Interviewer: The target is 6,7-dimethyl-8-ribityllumazine synthase, an enzyme of riboflavin biosynthesis. Where does the binder sit on it?

Designer: Across several helices and the loop-rich stretch at the end of the chain. Every structure and outcome here is predicted from modelled complexes, and none is measured.

Interviewer: The target sequence is: MGKINVAIVAAEFNYDVTYAMVELAKEHIKFLDANLYKVVKVPGVFDMPLAIKKVLQDEKVDCVVALGAVIEGQTEHDEIVAQHAARKIADLSLEYGKPIGLGIAGPGMSRLEAHERVSYAKRAVEAAIKMVKILREMGSNPKESEESSKDSAKAEYKTRTDYIPLSRDDFEEF

The starting binder, with 70 residues and three helices, is: MEEIDFKDFEDNEEALKQVYKEVKKRGYPVDDLSEAAYIFYQVLKYAKKNGIELTNEELVEIVMKLMKKR

Here is the predicted structure of the unmutated complex.
Amino acid sequence: MGKINVAIVAAEFNYDVTYAMVELAKEHIKFLDANLYKVVKVPGVFDMPLAIKKVLQDEKVDCVVALGAVIEGQTEHDEIVAQHAARKIADLSLEYGKPIGLGIAGPGMSRLEAHERVSYAKRAVEAAIKMVKILREMGSNPKESEESSKDSAKAEYKTRTDYIPLSRDDFEEF
Amino acid sequence: MEEIDFKDFEDNEEALKQVYKEVKKRGYPVDDLSEAAYIFYQVLKYAKKNGIELTNEELVEIVMKLMKKR
């Protein structure tokens, strides 16, 4: 079986969070010895299903990693948008028979909480790749292989909960 | 960290992108991207509270200098 071709579909909205998610996903795809085939950036989480559908139509794509952040209070409909996107993404996975790892932080999170959950990008990559392997194994002789141990990368994203606030003295050096 | 007003975030998004480019250029680990964002937001909050106006270049320079101290 060849390397797994992973496509990333990421929302640009809440760039401070989603940029970090994308970089972590790229690093983890490489760590798991998969191929980063394509990166598609869309304006927001609402726009993800259409882009994902387009990506899934590419026969070279084995799975998709969907990355976004929905921070509480930015719009009146944040929760509805996130729920609709997640439902459509699940429907697309079933329609095309290809895994989609879901790495959307929120809804109902503060910006600080979303930064603490950038590691959702890693788990989305792991889930997508593991599901490709599972589906490939289900399509082959069941005796052929099965064990596998977890390809678990235990590199954790650092938590910044104890970050020291800046003060006037920090600025006086400038 | 108290929240940043959404308008202030939009007004400073280009500077944050420059901070992220610099974090990568200087070889900081990916894990430090959120720390850089926290420092960036704290600098903006401090500047606003004290009536300090910063150019994008000054903002990036201050953030990167504070990253180095940490």

Each trial makes substitutions in the template, meaning the best binder so far. Take E to L at position 13, in helix 1, where the glutamate grazes target Y15. Good idea or bad idea?

Designer: Bad idea; predicted binding drops. Leucine rests against target Y15, but binder K24 stops packing against target E23. The local gain may not cover that loss, and the template stays.

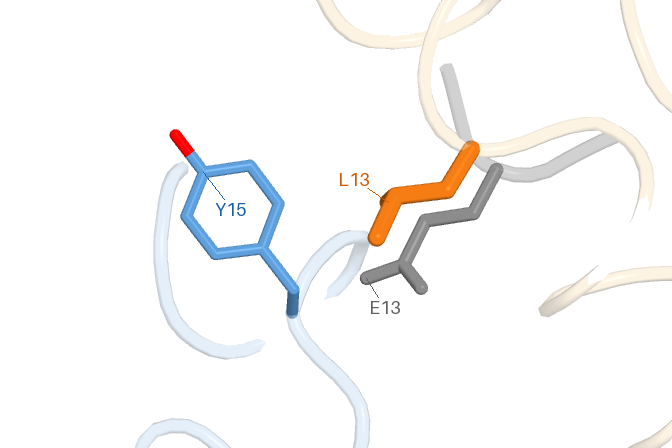
E to L at position 13 beside target Y15, with the old side chain gray, the new one orange and the target blue. Dashes in these pictures mark polar contacts in a single prediction; the text goes by what most predictions agree on, which may be fewer bonds.

Interviewer: What's the verdict on Y to I at position 38, in helix 2? The tyrosine lies against target Y163.

Designer: Favourable: modelled binding improves, and this becomes the template. Isoleucine meets target L112 instead, while binder I4, F6 and I39 gain contacts with target R111, Q74 and I164, respectively. A compact hydrophobic side chain probably lets the surrounding surfaces settle together.

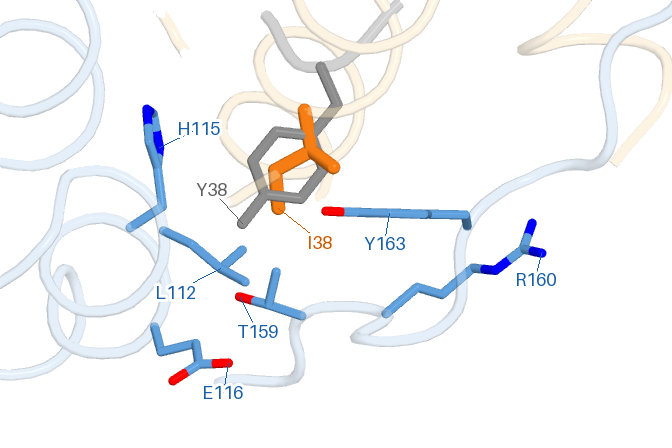
Y to I at position 38, with target L112, H115 and Y163.

Interviewer: E to Q at position 35, in helix 2, replaces a salt-bridge partner of target R160. Tighter, looser or the same?

Designer: About the same in the prediction, so E35 stays. Glutamine still lies against target R160, and binder I38 picks up target Y163. The charge pairing seems dispensable when a similarly sized side chain remains.

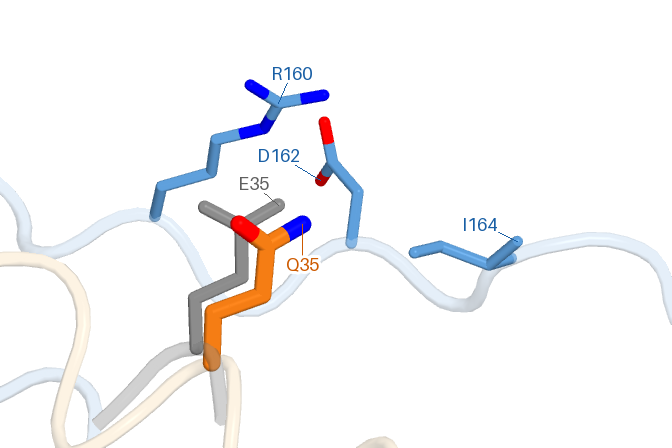
E to Q at position 35, with target R160, D162 and I164.

Interviewer: In helix 3, binder K65 only brushes target E173. Does K to E at position 65 undermine what the template does well?

Designer: Yes, predicted binding weakens, and K65 stays. The glutamate finds no steady partner, the binder shifts, and its I39 and Q42 lose their hold on target Y163 and I164. Repulsion from the target's acidic tail is a plausible cause.

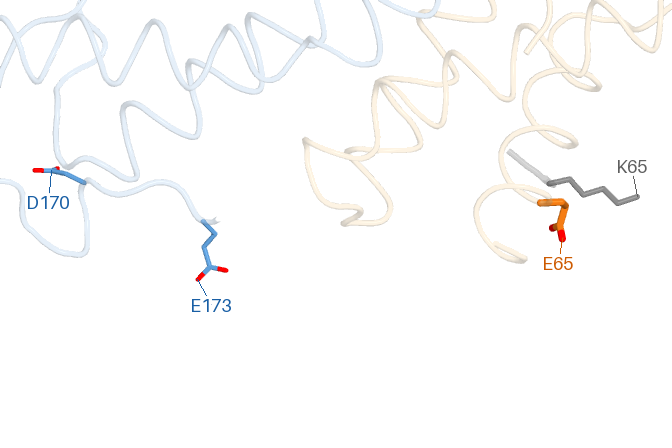
K to E at position 65, with target D170 and E173.

Interviewer: Now Y to L at position 46, with R to D at position 70. The helix 2 tyrosine contacts target L166, S167 and F171 and hydrogen-bonds to the R168 backbone. The terminal arginine skims target R160 and I164. Does the pair help or hurt?

Designer: It hurts predicted binding badly and is dropped. Neither new residue keeps a steady contact, the pose moves, and binder I39 leaves target I164. Binder S34 trades its side-chain contacts with target H115 for a backbone bond. The lost ring, the reversed charge or both could be responsible.

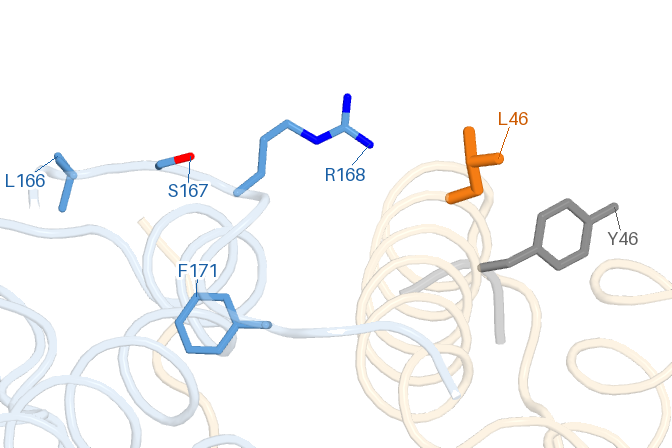
Y to L at position 46, with target L166, S167, R168 and F171.

Interviewer: Consider K to L at position 24 and S to V at position 34. The helix 1 lysine hydrogen-bonds to target Y19 and pairs with E23; the helix 2 serine hydrogen-bonds to target H115 and Y157. Good idea or bad?

Designer: Bad; computed binding falls, so the template stands. Leucine touches target E23, and valine touches target H115, V118 and T159, but neither side chain can make the old polar bonds. Binder Y41 also loses its hydrogen bond to target D16. Added packing apparently fails to compensate.

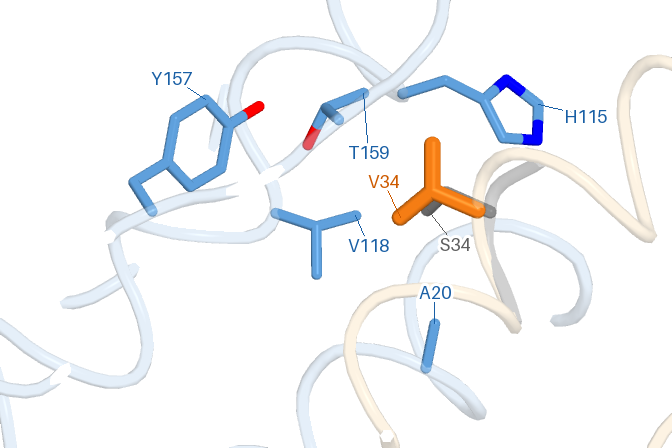
S to V at position 34, with target H115, V118, Y157 and T159.

Interviewer: What's the verdict on L to N at position 16 with Q to F at position 42? The helix 1 leucine sits against target D16. The helix 2 glutamine contacts target Y163 and hydrogen-bonds to the I164 backbone.

Designer: Very unfavourable in the prediction, and neither is kept. The binder has no reliable placement, so there are no new contacts to read. Asparagine may weaken hydrophobic packing, and phenylalanine cannot supply glutamine's hydrogen bond.

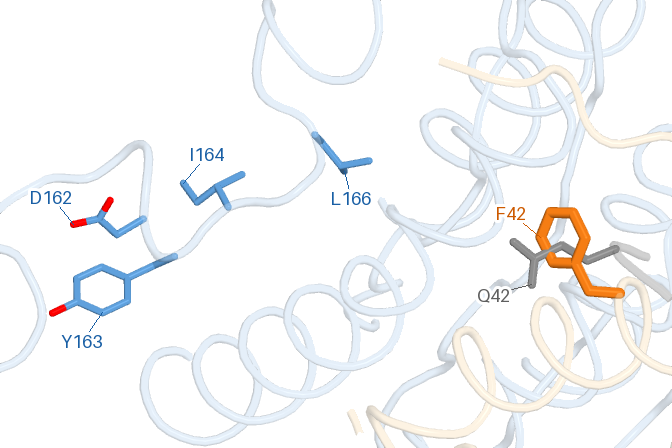
Q to F at position 42, with target Y163, I164 and L166.

Interviewer: Take V to D at position 43 with R to Y at position 70. The helix 2 valine meets target F171, while the arginine lightly touches target R160 and I164. Tighter, looser or the same?

Designer: Far looser, as modelled, with no dependable pose, so the template is unchanged. Burying a charge against a phenylalanine ring is probably costly, though the substitution at position 70 may contribute.

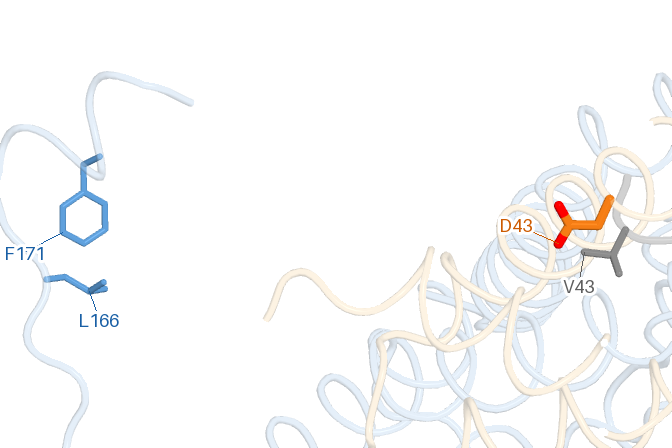
V to D at position 43, with target L166 and F171.

Interviewer: Does Y to K at position 46, with L to N at position 54, undermine the template? The tyrosine engages target L166 through R168 and F171; the loop leucine covers target F171 and F174.

Designer: No, predicted binding roughly keeps pace, though the pair isn't adopted. Neither new residue holds a steady contact, and the pose shifts, costing binder I39 and Q42 their contacts. Meanwhile binder F9 reaches target R111, and binder D31 pairs with target K122. Those gains may compensate, so the tyrosine doesn't look indispensable.

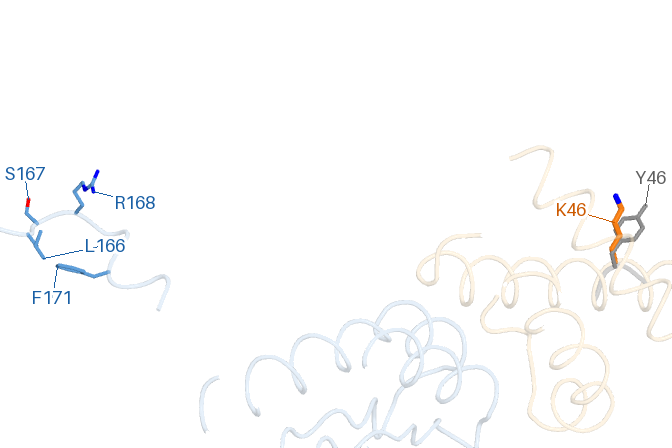
Y to K at position 46, with target L166, S167, R168 and F171.

Interviewer: Now F to L at position 6 and L to E at position 33. The helix 1 phenylalanine touches target F13 and Q74; the helix 2 leucine nestles against target Y19, A20 and E23. Help or hurt?

Designer: They hurt greatly in the prediction, leaving no trustworthy pose, and both are discarded. I suspect the glutamate, which puts a negative charge near target E23 in place of hydrophobic packing, but the pair doesn't isolate it.

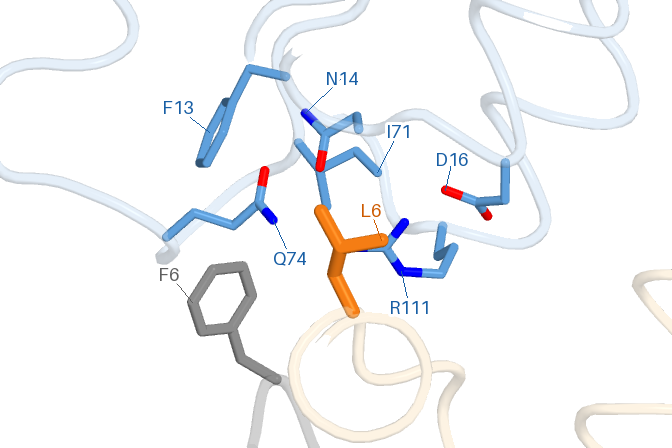
F to L at position 6, overlaid on the template's pose, with target F13, Q74 and R111.

Interviewer: How about F to V at position 9 with K to R at position 69? The helix 1 phenylalanine contacts target D16, and the helix 3 lysine forms a salt bridge with target D170. Good idea or bad?

Designer: Good idea; predicted affinity rises, and both enter the template. Valine packs against target Y15 and R111, and its backbone hydrogen-bonds to that tyrosine. Arginine keeps the salt bridge and adds a hydrogen bond to the target's P165 backbone. A closer fit, arginine's extra hydrogen-bond donors or both could explain the gain.

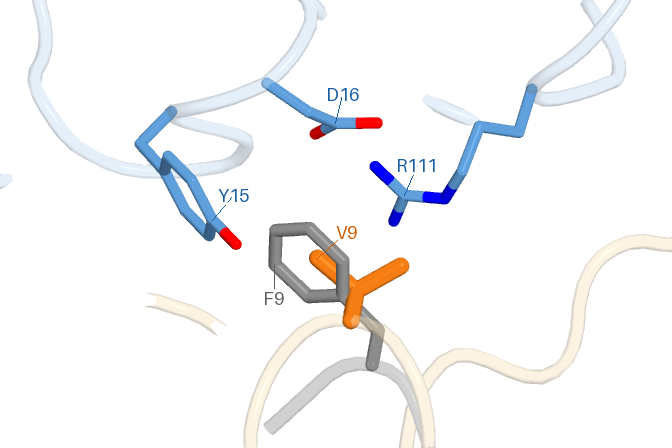
F to V at position 9, with target Y15, D16 and R111.

Interviewer: What's the verdict on E to P at position 61, in helix 3? The glutamate sits near the like charge of target E173.

Designer: Neutral. Computed binding hardly changes, and E61 stays. Proline just grazes target F174, and binder S34 gains target V118. Any relief from repulsion may be offset by proline's poor fit in a helix.

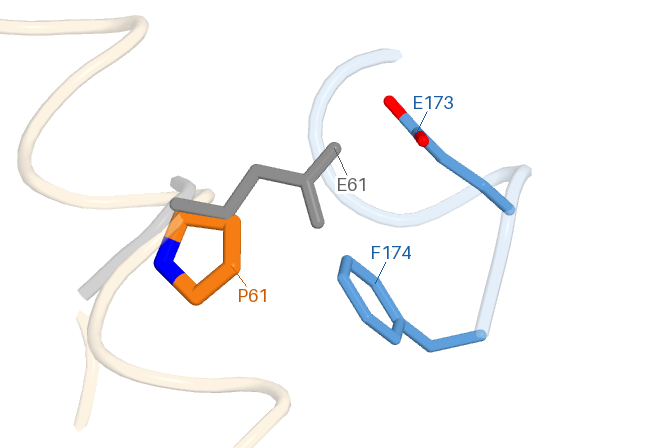
E to P at position 61, with target E173 and F174.

Interviewer: Try F to W at position 6 and L to I at position 33. In this template, the phenylalanine meets target F13 and Q74, and the leucine meets target A20 and E23. Tighter, looser or the same?

Designer: Much the same by prediction, so neither carries forward. Both keep their contacts, with tryptophan adding target R111 and isoleucine adding target Y19. Similar hydrophobic chemistry seems tolerated, but extra contacts needn't bring a gain.

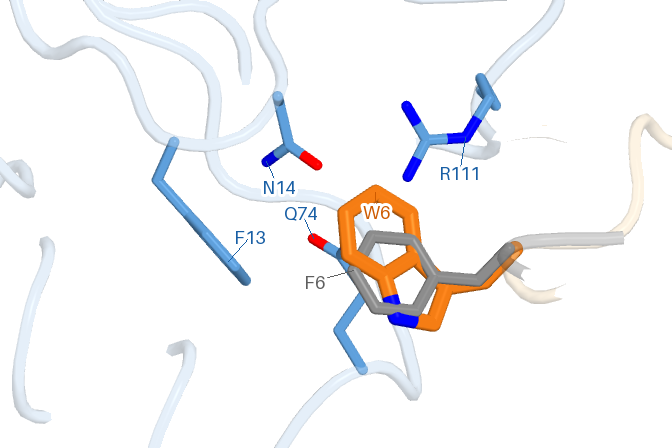
F to W at position 6, with target F13, Q74 and R111.

Interviewer: Does I to L at position 62 undermine the template? This helix 3 residue lies against target F171 and F174.

Designer: No, modelled binding keeps pace, and I62 stays. Leucine touches the same rings, while binder I38 gains target Y163 and binder K65 pairs with target E173. This aromatic patch appears to accept either hydrophobic shape.

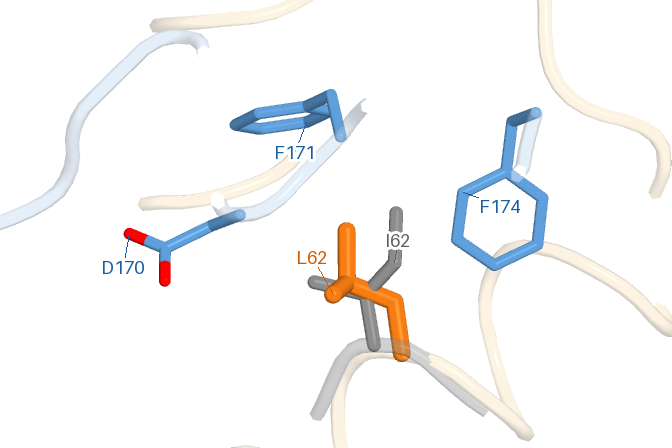
I to L at position 62, with target F171 and F174.

Interviewer: Take L to G at position 16 with E to D at position 35. The leucine contacts target Y15 and D16, and the glutamate has its salt bridge to target R160. Help or hurt?

Designer: They hurt severely in the prediction and are dropped, with no credible bound arrangement. Glycine removes packing and can destabilize a helix, while aspartate shortens the reach toward the arginine. Both pairs replacing binder L16 fare badly, which suggests it matters without proving it.

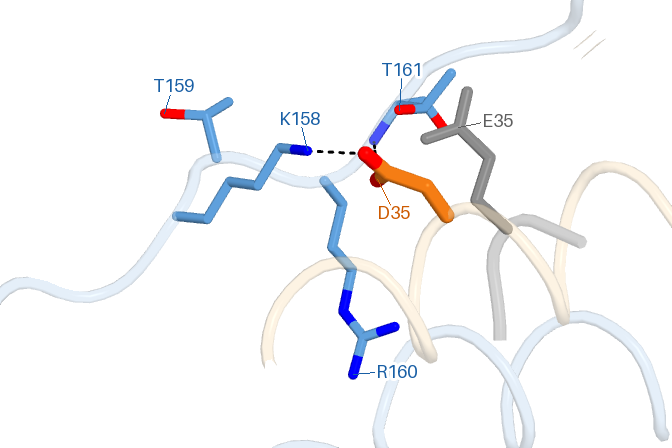
E to D at position 35, with target T159, R160 and T161.

Interviewer: Now F to D at position 6, with D to E at position 31. The phenylalanine touches target F13 and Q74. The helix 2 aspartate pairs with target K122 but lies near target E27. Good idea or bad?

Designer: Good idea; expected affinity rises, and this becomes the template. Binder D6 forms a salt bridge with target R111. Binder E31 lies against target Y157 and hydrogen-bonds to it through its own backbone. Better charge matching at either position could contribute, so neither gets sole credit.

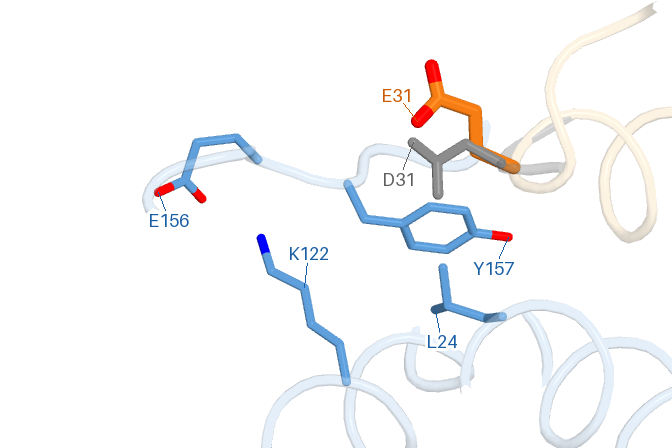
D to E at position 31, with target K122 and Y157.

Interviewer: What's the verdict on V to Y at position 30 with Q to L at position 42, both in helix 2? The valine contacts target E23, L24 and E27; the glutamine holds target Y163 and the I164 backbone.

Designer: Strongly unfavourable, with much weaker predicted binding, so the template stands. Tyrosine keeps valine's partners, but leucine has no steady contact. The pose shifts, separating binder E31 from target Y157 and binder L33 from target Y19. The lost hydrogen bond or tyrosine's bulk may displace the helix.

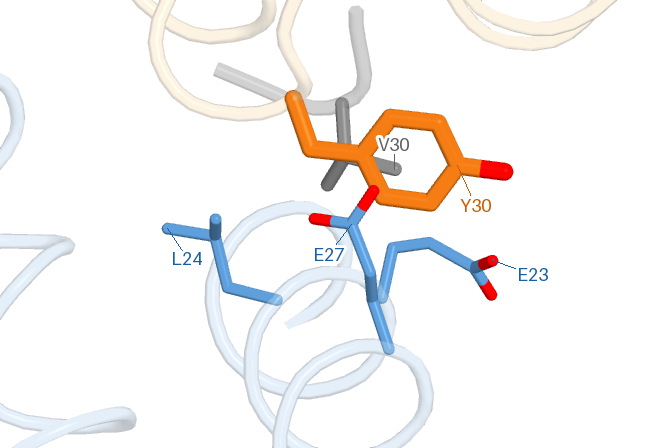
V to Y at position 30, with target E23, L24 and E27.

Interviewer: Consider Y to K at position 20 and I to Q at position 38. The helix 1 tyrosine lies against target D16 and Y19, bonding to the D16 backbone. The isoleucine contacts target L112, H115 and T161. Tighter, looser or the same?

Designer: Far looser by prediction, with no convincing pose, and neither is kept. Both swap packing surfaces for flexible polar side chains, which probably weakens the hold of two helices at once.

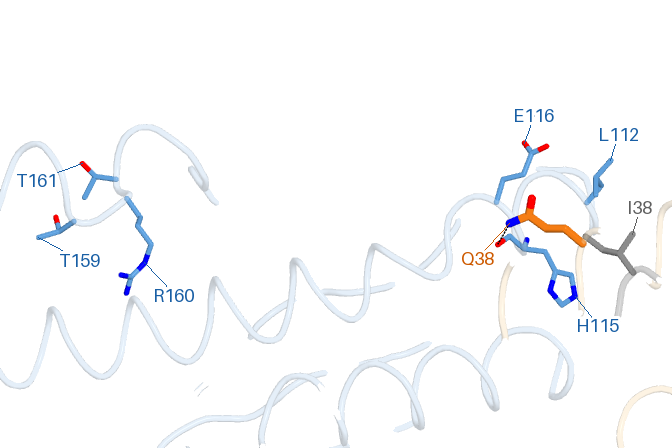
I to Q at position 38, with target L112, H115 and T161.

Interviewer: Which design is best overall?

Designer: The one carrying Y to I at position 38, F to V at position 9, K to R at position 69, F to D at position 6 and D to E at position 31. Its predicted binding is far better than the starting design's, and its interface is confidently modelled.

Its sequence is: MEEIDDKDVEDNEEALKQVYKEVKKRGYPVEDLSEAAIIFYQVLKYAKKNGIELTNEELVEIVMKLMKRR

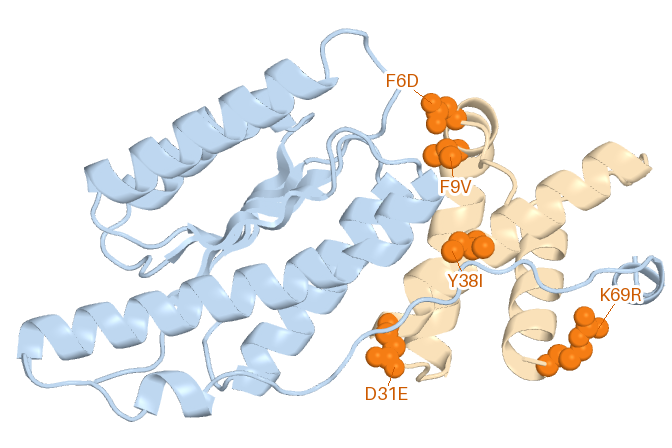
The final complex, with the target pale blue, the binder pale orange and side chains that differ from the start as orange spheres.

Interviewer: So what does this target want from a binder?

Designer: The predictions most clearly favour a compact hydrophobic residue at binder position 38, against target L112. Paired substitutions give less direct support for V9, L16 and Y20 around target Y15, D16 and Y19, and for leucine or isoleucine at position 33. The target's F171 and F174 patch appears to suit nonpolar partners, such as valine at 43 and isoleucine or leucine at 62.

Around that packing, the predictions favour well-placed polar groups: binder D6 by target R111, E31 by target Y157, S34 by target H115, Q42 at the target's I164 backbone and R69 by target P165 and D170. They argue against an acid at binder position 65 and, less directly, at 33 or 43, and against replacing L16, Y20 or I38 with side chains that pack poorly. They also disfavour the combinations that trade hydrogen bonds at 24, 34 or 42 for hydrophobic side chains.